The target is a DUF6922 domain-containing protein from the Microgenomates group.

Target sequence: MIPKRLQGVLWSKRVSKLDKKRDAAYIVHQVLAHGGWQDLGWLIRTYGLGRIKRVFLDNPFRGYRPEKLNFAARILLGLKGFDEGKYGQTQLGRSR

Starting nanobody (VHH), numbered sequentially like the target: EVQLVESGGGLVQAGGSLRLSCVASGIILRLGFVAWYRQPPGNERDWVATIHRDYTIYADSVKGRFTVSRDNAKNTLYLQMNSLEPEDTATYYCWDIMLDIWGQGTLVTVSS

The two are predicted to dock like this:
Amino acid sequence: MIPKRLQGVLWSKRVSKLDKKRDAAYIVHQVLAHGGWQDLGWLIRTYGLGRIKRVFLDNPFRGYRPEKLNFAARILLGLKGFDEGKYGQTQLGRSR
Amino acid sequence: EVQLVESGGGLVQAGGSLRLSCVASGIILRLGFVAWYRQPPGNERDWVATIHRDYTIYADSVKGRFTVSRDNAKNTLYLQMNSLEPEDTATYYCWDIMLDIWGQGTLVTVSS
């Protein structure tokens, strides 16, 4: 069950219509990019760091601000190298 | 059984210093994902700082004044609070983010 409080982070679809398995890529990226500490705690308890890492790497997402990407990839997930260009915002916009 | 117990709160004058402790049992804090929060009287809990392994991050309002450290032998997390201001008055909590477990809190009162 996805907590109702996550609706502010998971804004593209009602939380009641999301499925943790089917929508894992969306949920993982939205929480990593925009969630607070409580949301991040929920994410880790729900998926485990291993699955979050696999989802993160297998499903590139261009919604990260640089500081959020660095925290998520390097600090939380322990990634030493990855294609940052697939995750960072485009050259034309910093927050897209 | 996992428990977090805060201590070290008390009354201190503005400009003073205080060190809070969070003692853990049933978990290993070195491997933990732990935060300090505070709840000012009549207000919501506010994030203060987070530690994950050797990574530490602070709220802007306390950056430069507060420091988190850990004593692995005692399984204890510390919050060193310097240059205290009346706005720092709150009940301070430690919180294991991974387990969603809160301590009971310790009251800090900063007088003018």

The structures and binding effects here may be plausible, but all are computed and none is measured.

M98D is a predicted loss for binding. In the starting design, which is the first parent, the binder's M98 in CDR3 rests against target I44. With aspartate there, the candidate has no reliable docking position. A short, charged side chain is probably a poor substitute for a flexible, greasy one beside an isoleucine.

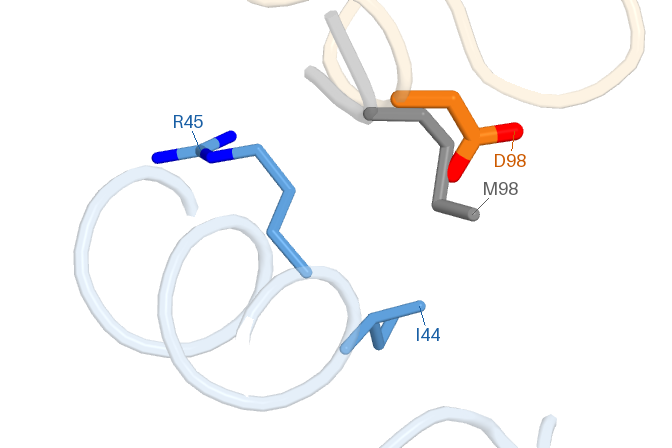
M98D near target I44 and R45, overlaid on the parent's pose, with the old side chain gray, the new one orange and target residues blue. Here and below, any dashes link polar atoms that lie close in one sampled model; only those that persist from model to model count as bonds in the text.

With F33Y, the modelled grip on the target loosens. The binder's F33 in CDR1 sits among target W37, L40, I44 and L76, and the tyrosine version cannot be placed with confidence. The only addition is a hydroxyl, which suggests that this nonpolar patch has either no room or no hydrogen-bond partner for it.

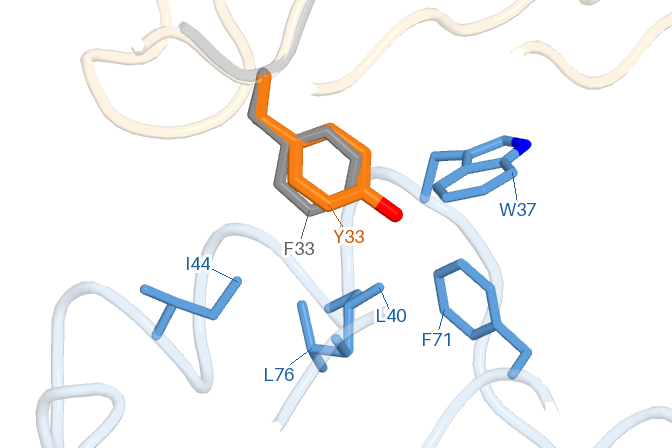
F33Y on the parent's pose, with target W37, L40, I44, F71 and L76.

When F33P+Y55E is introduced, the predicted complex is weaker. This removes both the F33 ring and the CDR2 tyrosine that lies against target F71 and I75, and no clear binding mode remains. Proline constrains the backbone and glutamate brings charge to a hydrophobic surface, so either could be responsible.

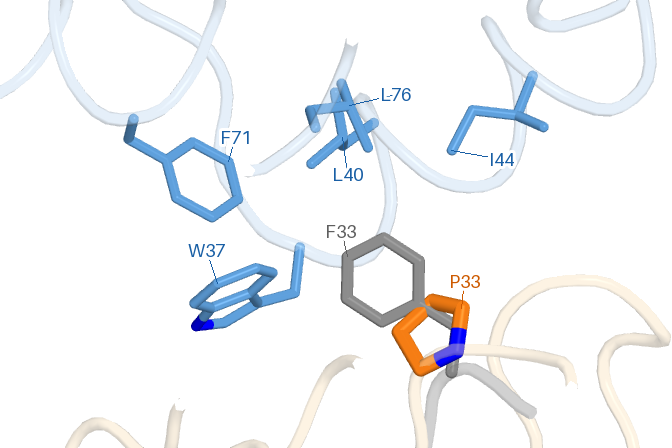
The F33P mutation on the parent's pose, with target W37, L40, I44, F71 and L76.

The Y55M candidate is expected to bind worse than the parent. Methionine is hydrophobic enough in principle for target F71 and I75, yet its complex is uncertain. Being greasy is apparently not sufficient to replace tyrosine here.

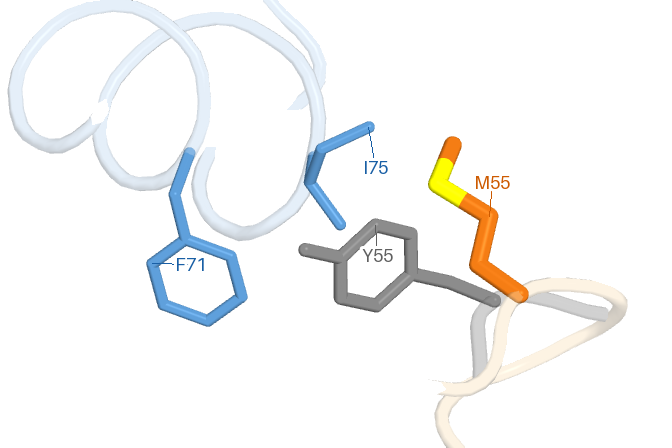
Y55M on the parent's pose, beside target F71 and I75.

Relative to the parent, I97L makes the computed interaction stronger. The binder's I97 in CDR3 touches target W37 and makes a backbone hydrogen bond to target R45. Leucine keeps both and also reaches target L40 and G41, although the binder's F33 loses touch with target I44. Moving the branch one carbon outward probably lets the side chain settle closer to the helix, where glycine leaves space. I97L becomes the parent.

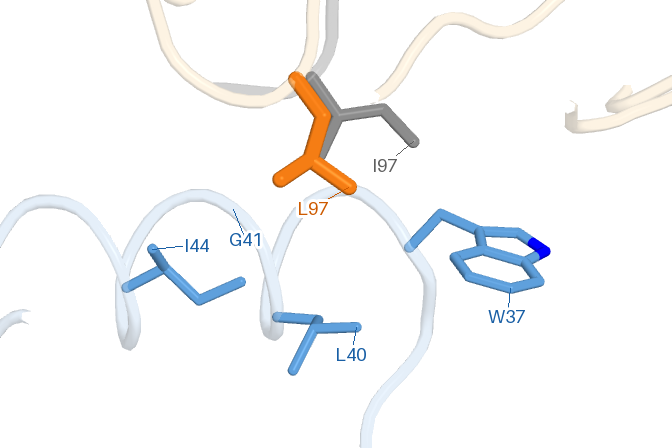
I97L with target W37, L40, G41 and I44.

When you put D100F into the binder, predicted affinity falls sharply. In the parent, D100 of CDR3 lies against target R45 and forms a salt bridge with it. Phenylalanine cannot pair with that charge, and the candidate finds no dependable pose. The likely lesson is that this arginine prefers an acidic partner to a ring.

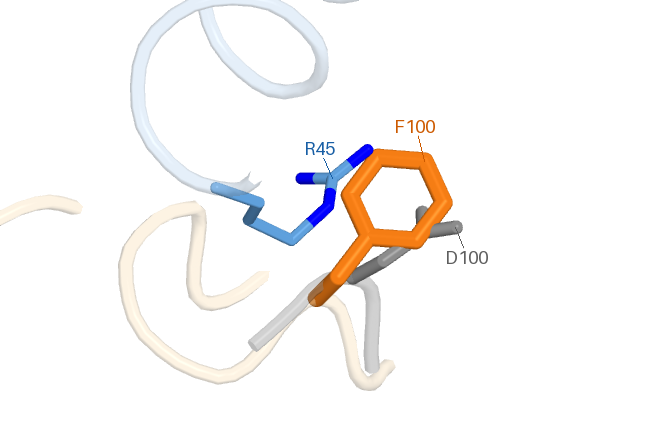
D100F on the parent's pose, next to target R45.

M98N is a large predicted loss for binding. The methionine's contact with target I44 again gives way to an unresolved complex. Asparagine is neutral, so charge alone is unlikely to explain the earlier aspartate result. Both replacements are short and polar, which points to a need for nonpolar reach.

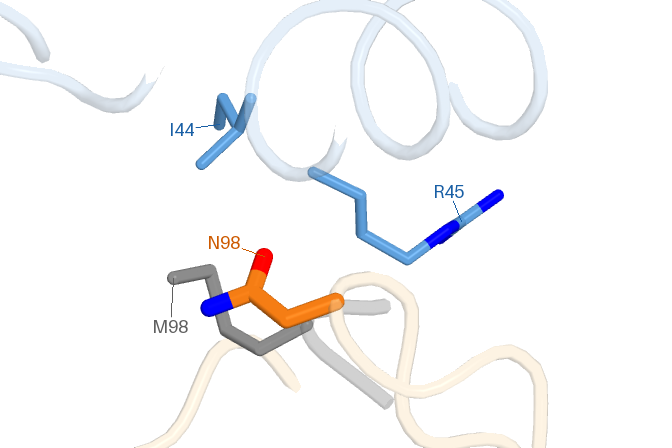
M98N on the parent's pose, near target I44 and R45.

The F33Y+W95F candidate has a much looser grip in the model. In this parent, F33 meets target W37, F71 and L76, while W95 in CDR3 covers target W37 and Q38. The double mutant has no trustworthy placement. A smaller ring at 95 might cover less surface, but F33Y is already unfavorable alone, so the effect of W95F cannot be separated out.

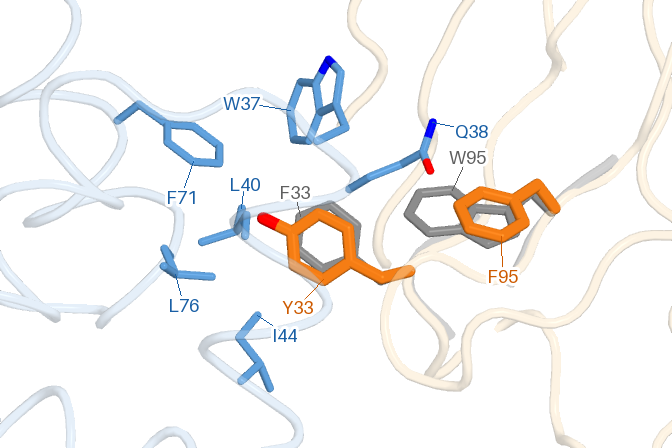
F33Y+W95F on the parent's pose, with target W37, Q38, L40, I44, F71 and L76.

When Y55F is introduced, the computed complex is far weaker. Phenylalanine retains the ring that meets target F71 and I75, yet the docking becomes uncertain. The hydroxyl seems to matter, but the parent shows no hydrogen bond from it to the target, so the contacts do not explain this result.

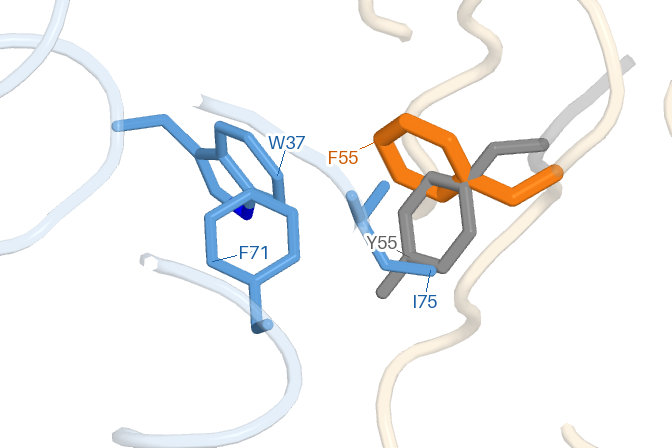
Y55F with target W37, F71 and I75.

The L97H candidate is predicted to be a much worse binder than the parent. Leucine fits against target W37, L40 and G41, whereas histidine yields no convincing complex. A flat, polar ring probably suits this spot less well than either aliphatic side chain, even though its backbone could in principle still bond to target R45.

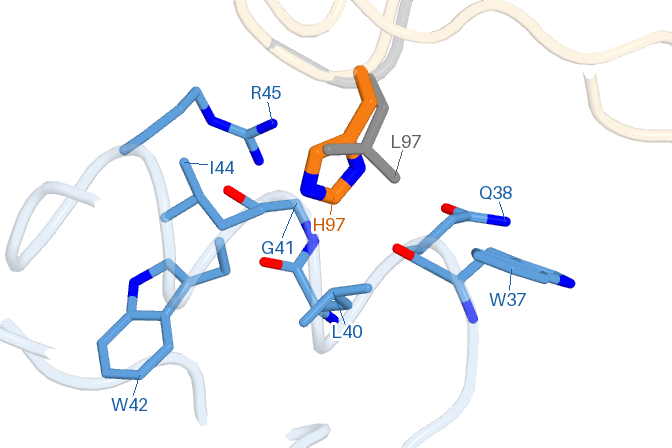
L97H on the parent's pose, with target residues including W37, L40, G41 and R45.

Compared with the parent, H52Y strengthens the modelled interaction. The binder's H52 in CDR2 has no consistent contact with the target, while tyrosine lies against target I75 and L76. The binder's F33 also picks up target L40 and I44. The larger ring plausibly spans a gap to these hydrophobic side chains and helps seat its neighbor. H52Y is carried forward alongside I97L.

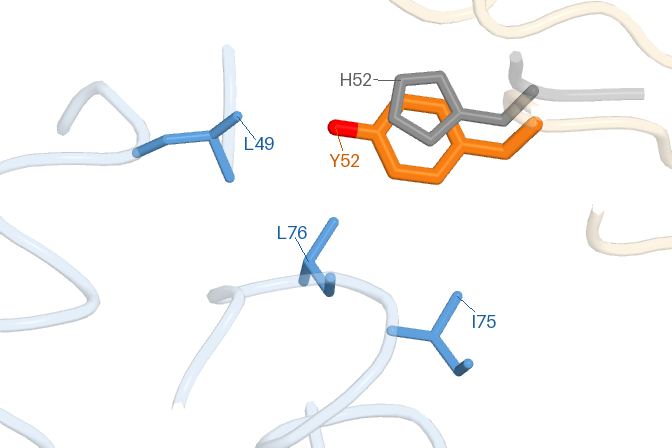
H52Y with target L49, I75 and L76.

Put F33P+D100Y into the binder and expected affinity drops steeply. The parent's F33 contacts with target W37, L40, I44 and L76 are at stake together with its D100 salt bridge to target R45, and the candidate has no well-defined pose. With hydrophobic packing and a charge pair disturbed at once, this comparison cannot divide the blame.

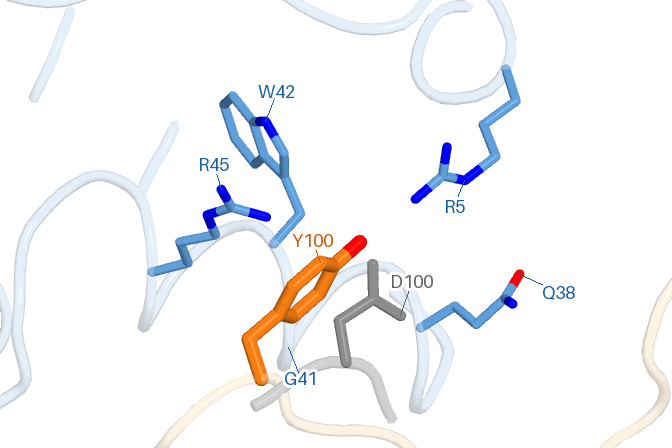
The D100Y mutation with target R5, Q38, G41, W42 and R45.

F33D is a major loss for predicted binding. The nanobody docks differently, with D33 forming a salt bridge to target R65 instead of sitting among target W37, L40, I44 and L76. Burying a carboxylate in that patch would be costly, which may be why the binder shifts. A new salt bridge is little comfort if the original interface is given up to make it.

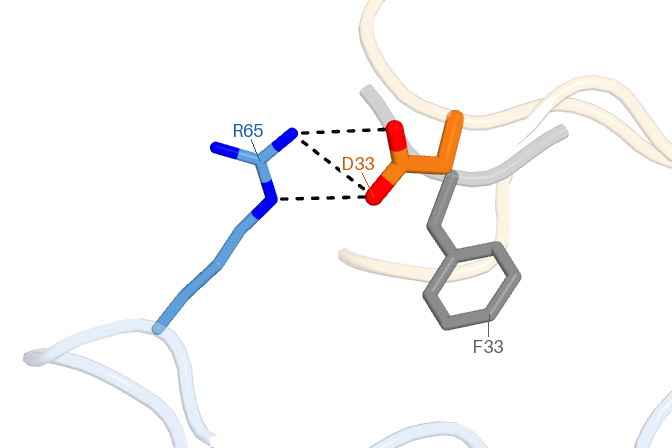
F33D with target R65, showing the parent laid onto the candidate's pose.

With Y52N, the computed grip loosens greatly. The binder's tyrosine lies on target I75 and L76, and with asparagine the complex is no longer reliably modelled. Like the original histidine, asparagine is smaller and more polar than tyrosine, consistent with this position benefiting from a large ring that reaches the hydrophobic surface.

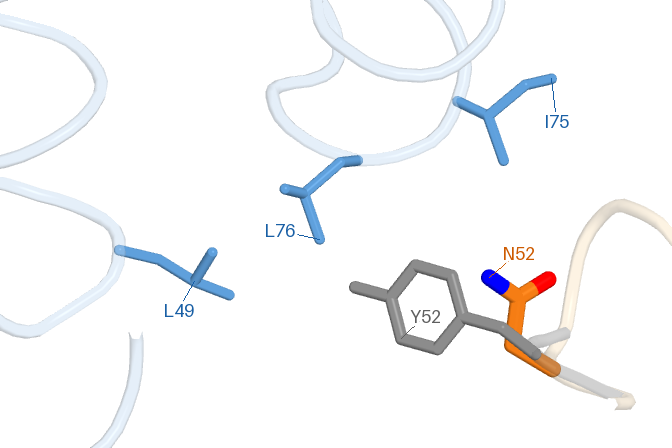
Y52N on the parent's pose, with target L49, I75 and L76.

When D100Y is introduced alone, the predicted complex is weaker. Tyrosine still leans on target R45, but the salt bridge is gone. The binder's Y52 gains a hydrogen bond to the backbone of target L76, while F33 loses target L76, W95 loses target W37 and L97 loses target G41. As with phenylalanine, a ring seems unable to make up for the charge pair, and here the cost appears to spread across the interface.

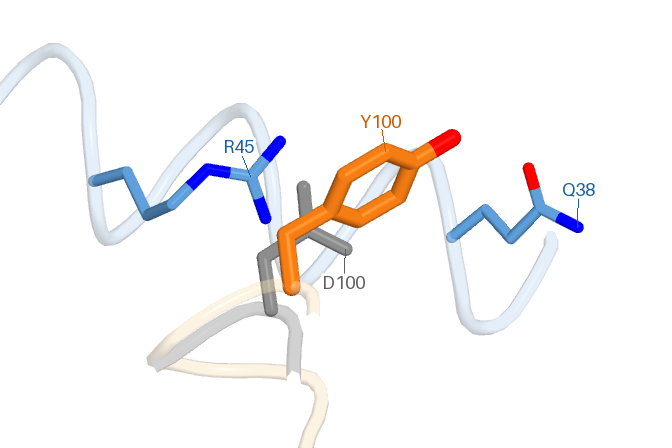
D100Y with target Q38 and R45.

The T50L+Y55V candidate is expected to bind far worse than the parent. The binder's T50 in CDR2 both touches and hydrogen-bonds to target W37, and Y55 lies against target F71 and I75. The candidate cannot be docked with any certainty. Leucine lacks threonine's hydroxyl and valine lacks tyrosine's reach, but neither mutation is tested alone.

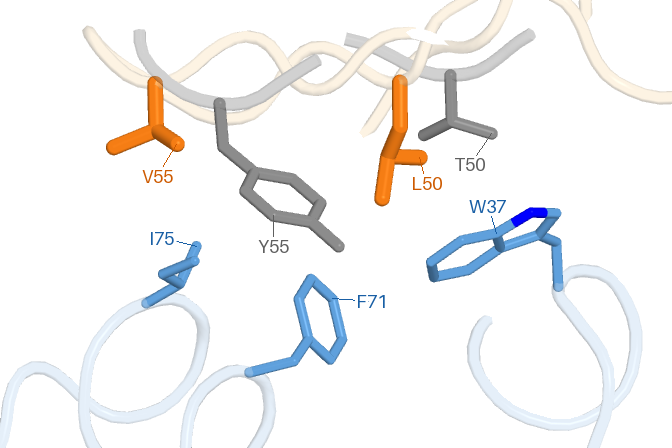
T50L+Y55V with target W37, F71 and I75.

Relative to the parent, I57F makes the predicted interaction stronger. Isoleucine at this CDR2 position touches only target W37. Phenylalanine keeps that contact and extends to target F71, which the binder's Y55 stops touching. A ring that bridges these aromatic side chains probably packs well enough to outweigh the handover. I57F joins the parent.

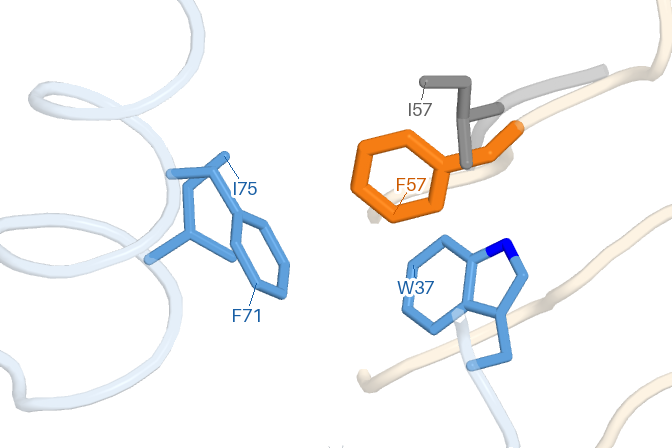
I57F with target W37, F71 and I75.

When you put L29A+D54E into the binder, computed affinity rises. Neither position 29 in CDR1 nor position 54 in CDR2 makes a lasting target contact, before or after. The one gain is that the binder's Y52 touches target L76, a contact that is not steady in the immediate parent. An indirect effect on loop shape is possible, but the contacts do not establish a cause or say which mutation matters. Both are kept.

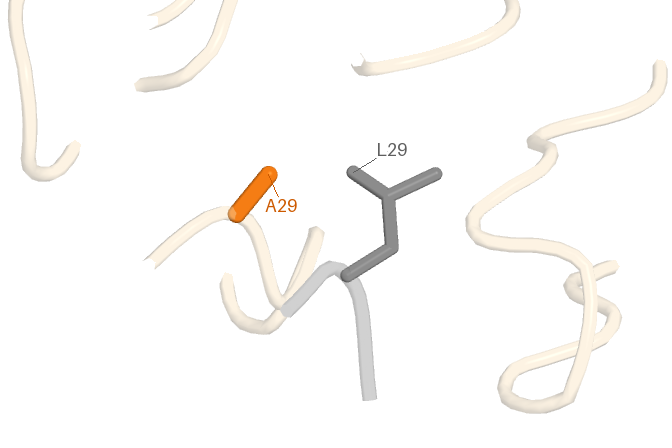
The L29A mutation with the parent laid onto the candidate's pose and no target residue close enough to draw.

Y55L is a loss for binding in the prediction. Leucine still touches target I75, as tyrosine does, but the binder's F33 loses target I44 and L76, and its Y52 loses target L76. Tyrosine may therefore help position the neighboring rings in a way that its own contact does not reveal. The parent keeps Y55.

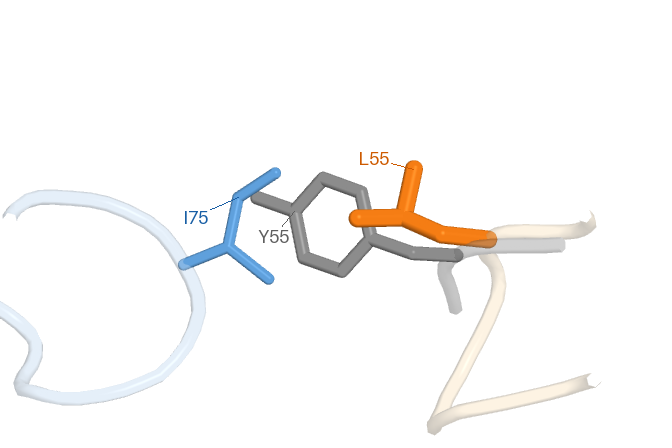
Y55L beside target I75.

The best design overall is L29A+H52Y+D54E+I57F+I97L. It is predicted to bind far better than the starting nanobody, and its interface is modelled with confidence.

Final sequence: EVQLVESGGGLVQAGGSLRLSCVASGIIARLGFVAWYRQPPGNERDWVATIYREYTFYADSVKGRFTVSRDNAKNTLYLQMNSLEPEDTATYYCWDLMLDIWGQGTLVTVSS

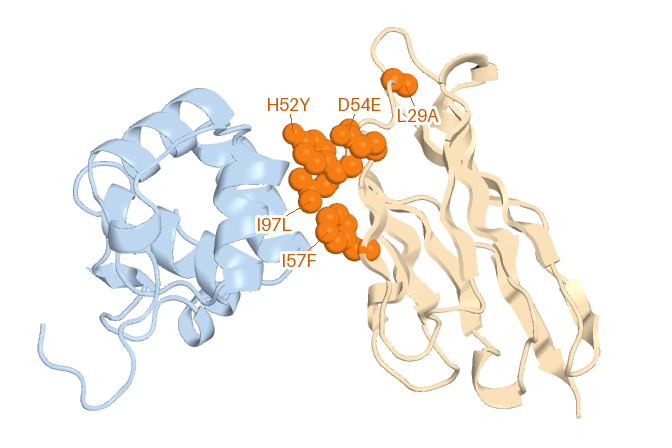
The whole final complex, with the target pale blue, the binder pale orange and the side chains that differ from the start as orange spheres.

What the predictions favor is close hydrophobic coverage of the target's helices, centered on target W37. The binder surrounds that tryptophan with F33, framework W47, T50, F57, W95 and L97. Phenylalanine is preferred at 33, where it also meets target L40, I44 and L76. Leucine is preferred at 97, against target G41, with its backbone bonded to target R45. Methionine at 98 supplies nonpolar reach to target I44. Binder W47, T50 and W95 are never changed alone, so their best side chains remain open.

On the target's F71, I75 and L76 surface, the models favor aromatic CDR2 residues: tyrosine at 52, phenylalanine at 57 and specifically tyrosine at 55, where even phenylalanine falls short. The binder's R53 adds a hydrogen bond to the backbone of target I75. At target R45, the preferred partner is the acidic D100.

The predictions argue against a hydroxyl or an acid at binder position 33, small polar residues at 52 or 98, histidine at 97, replacing Y55, and trading the D100 salt bridge for an aromatic ring.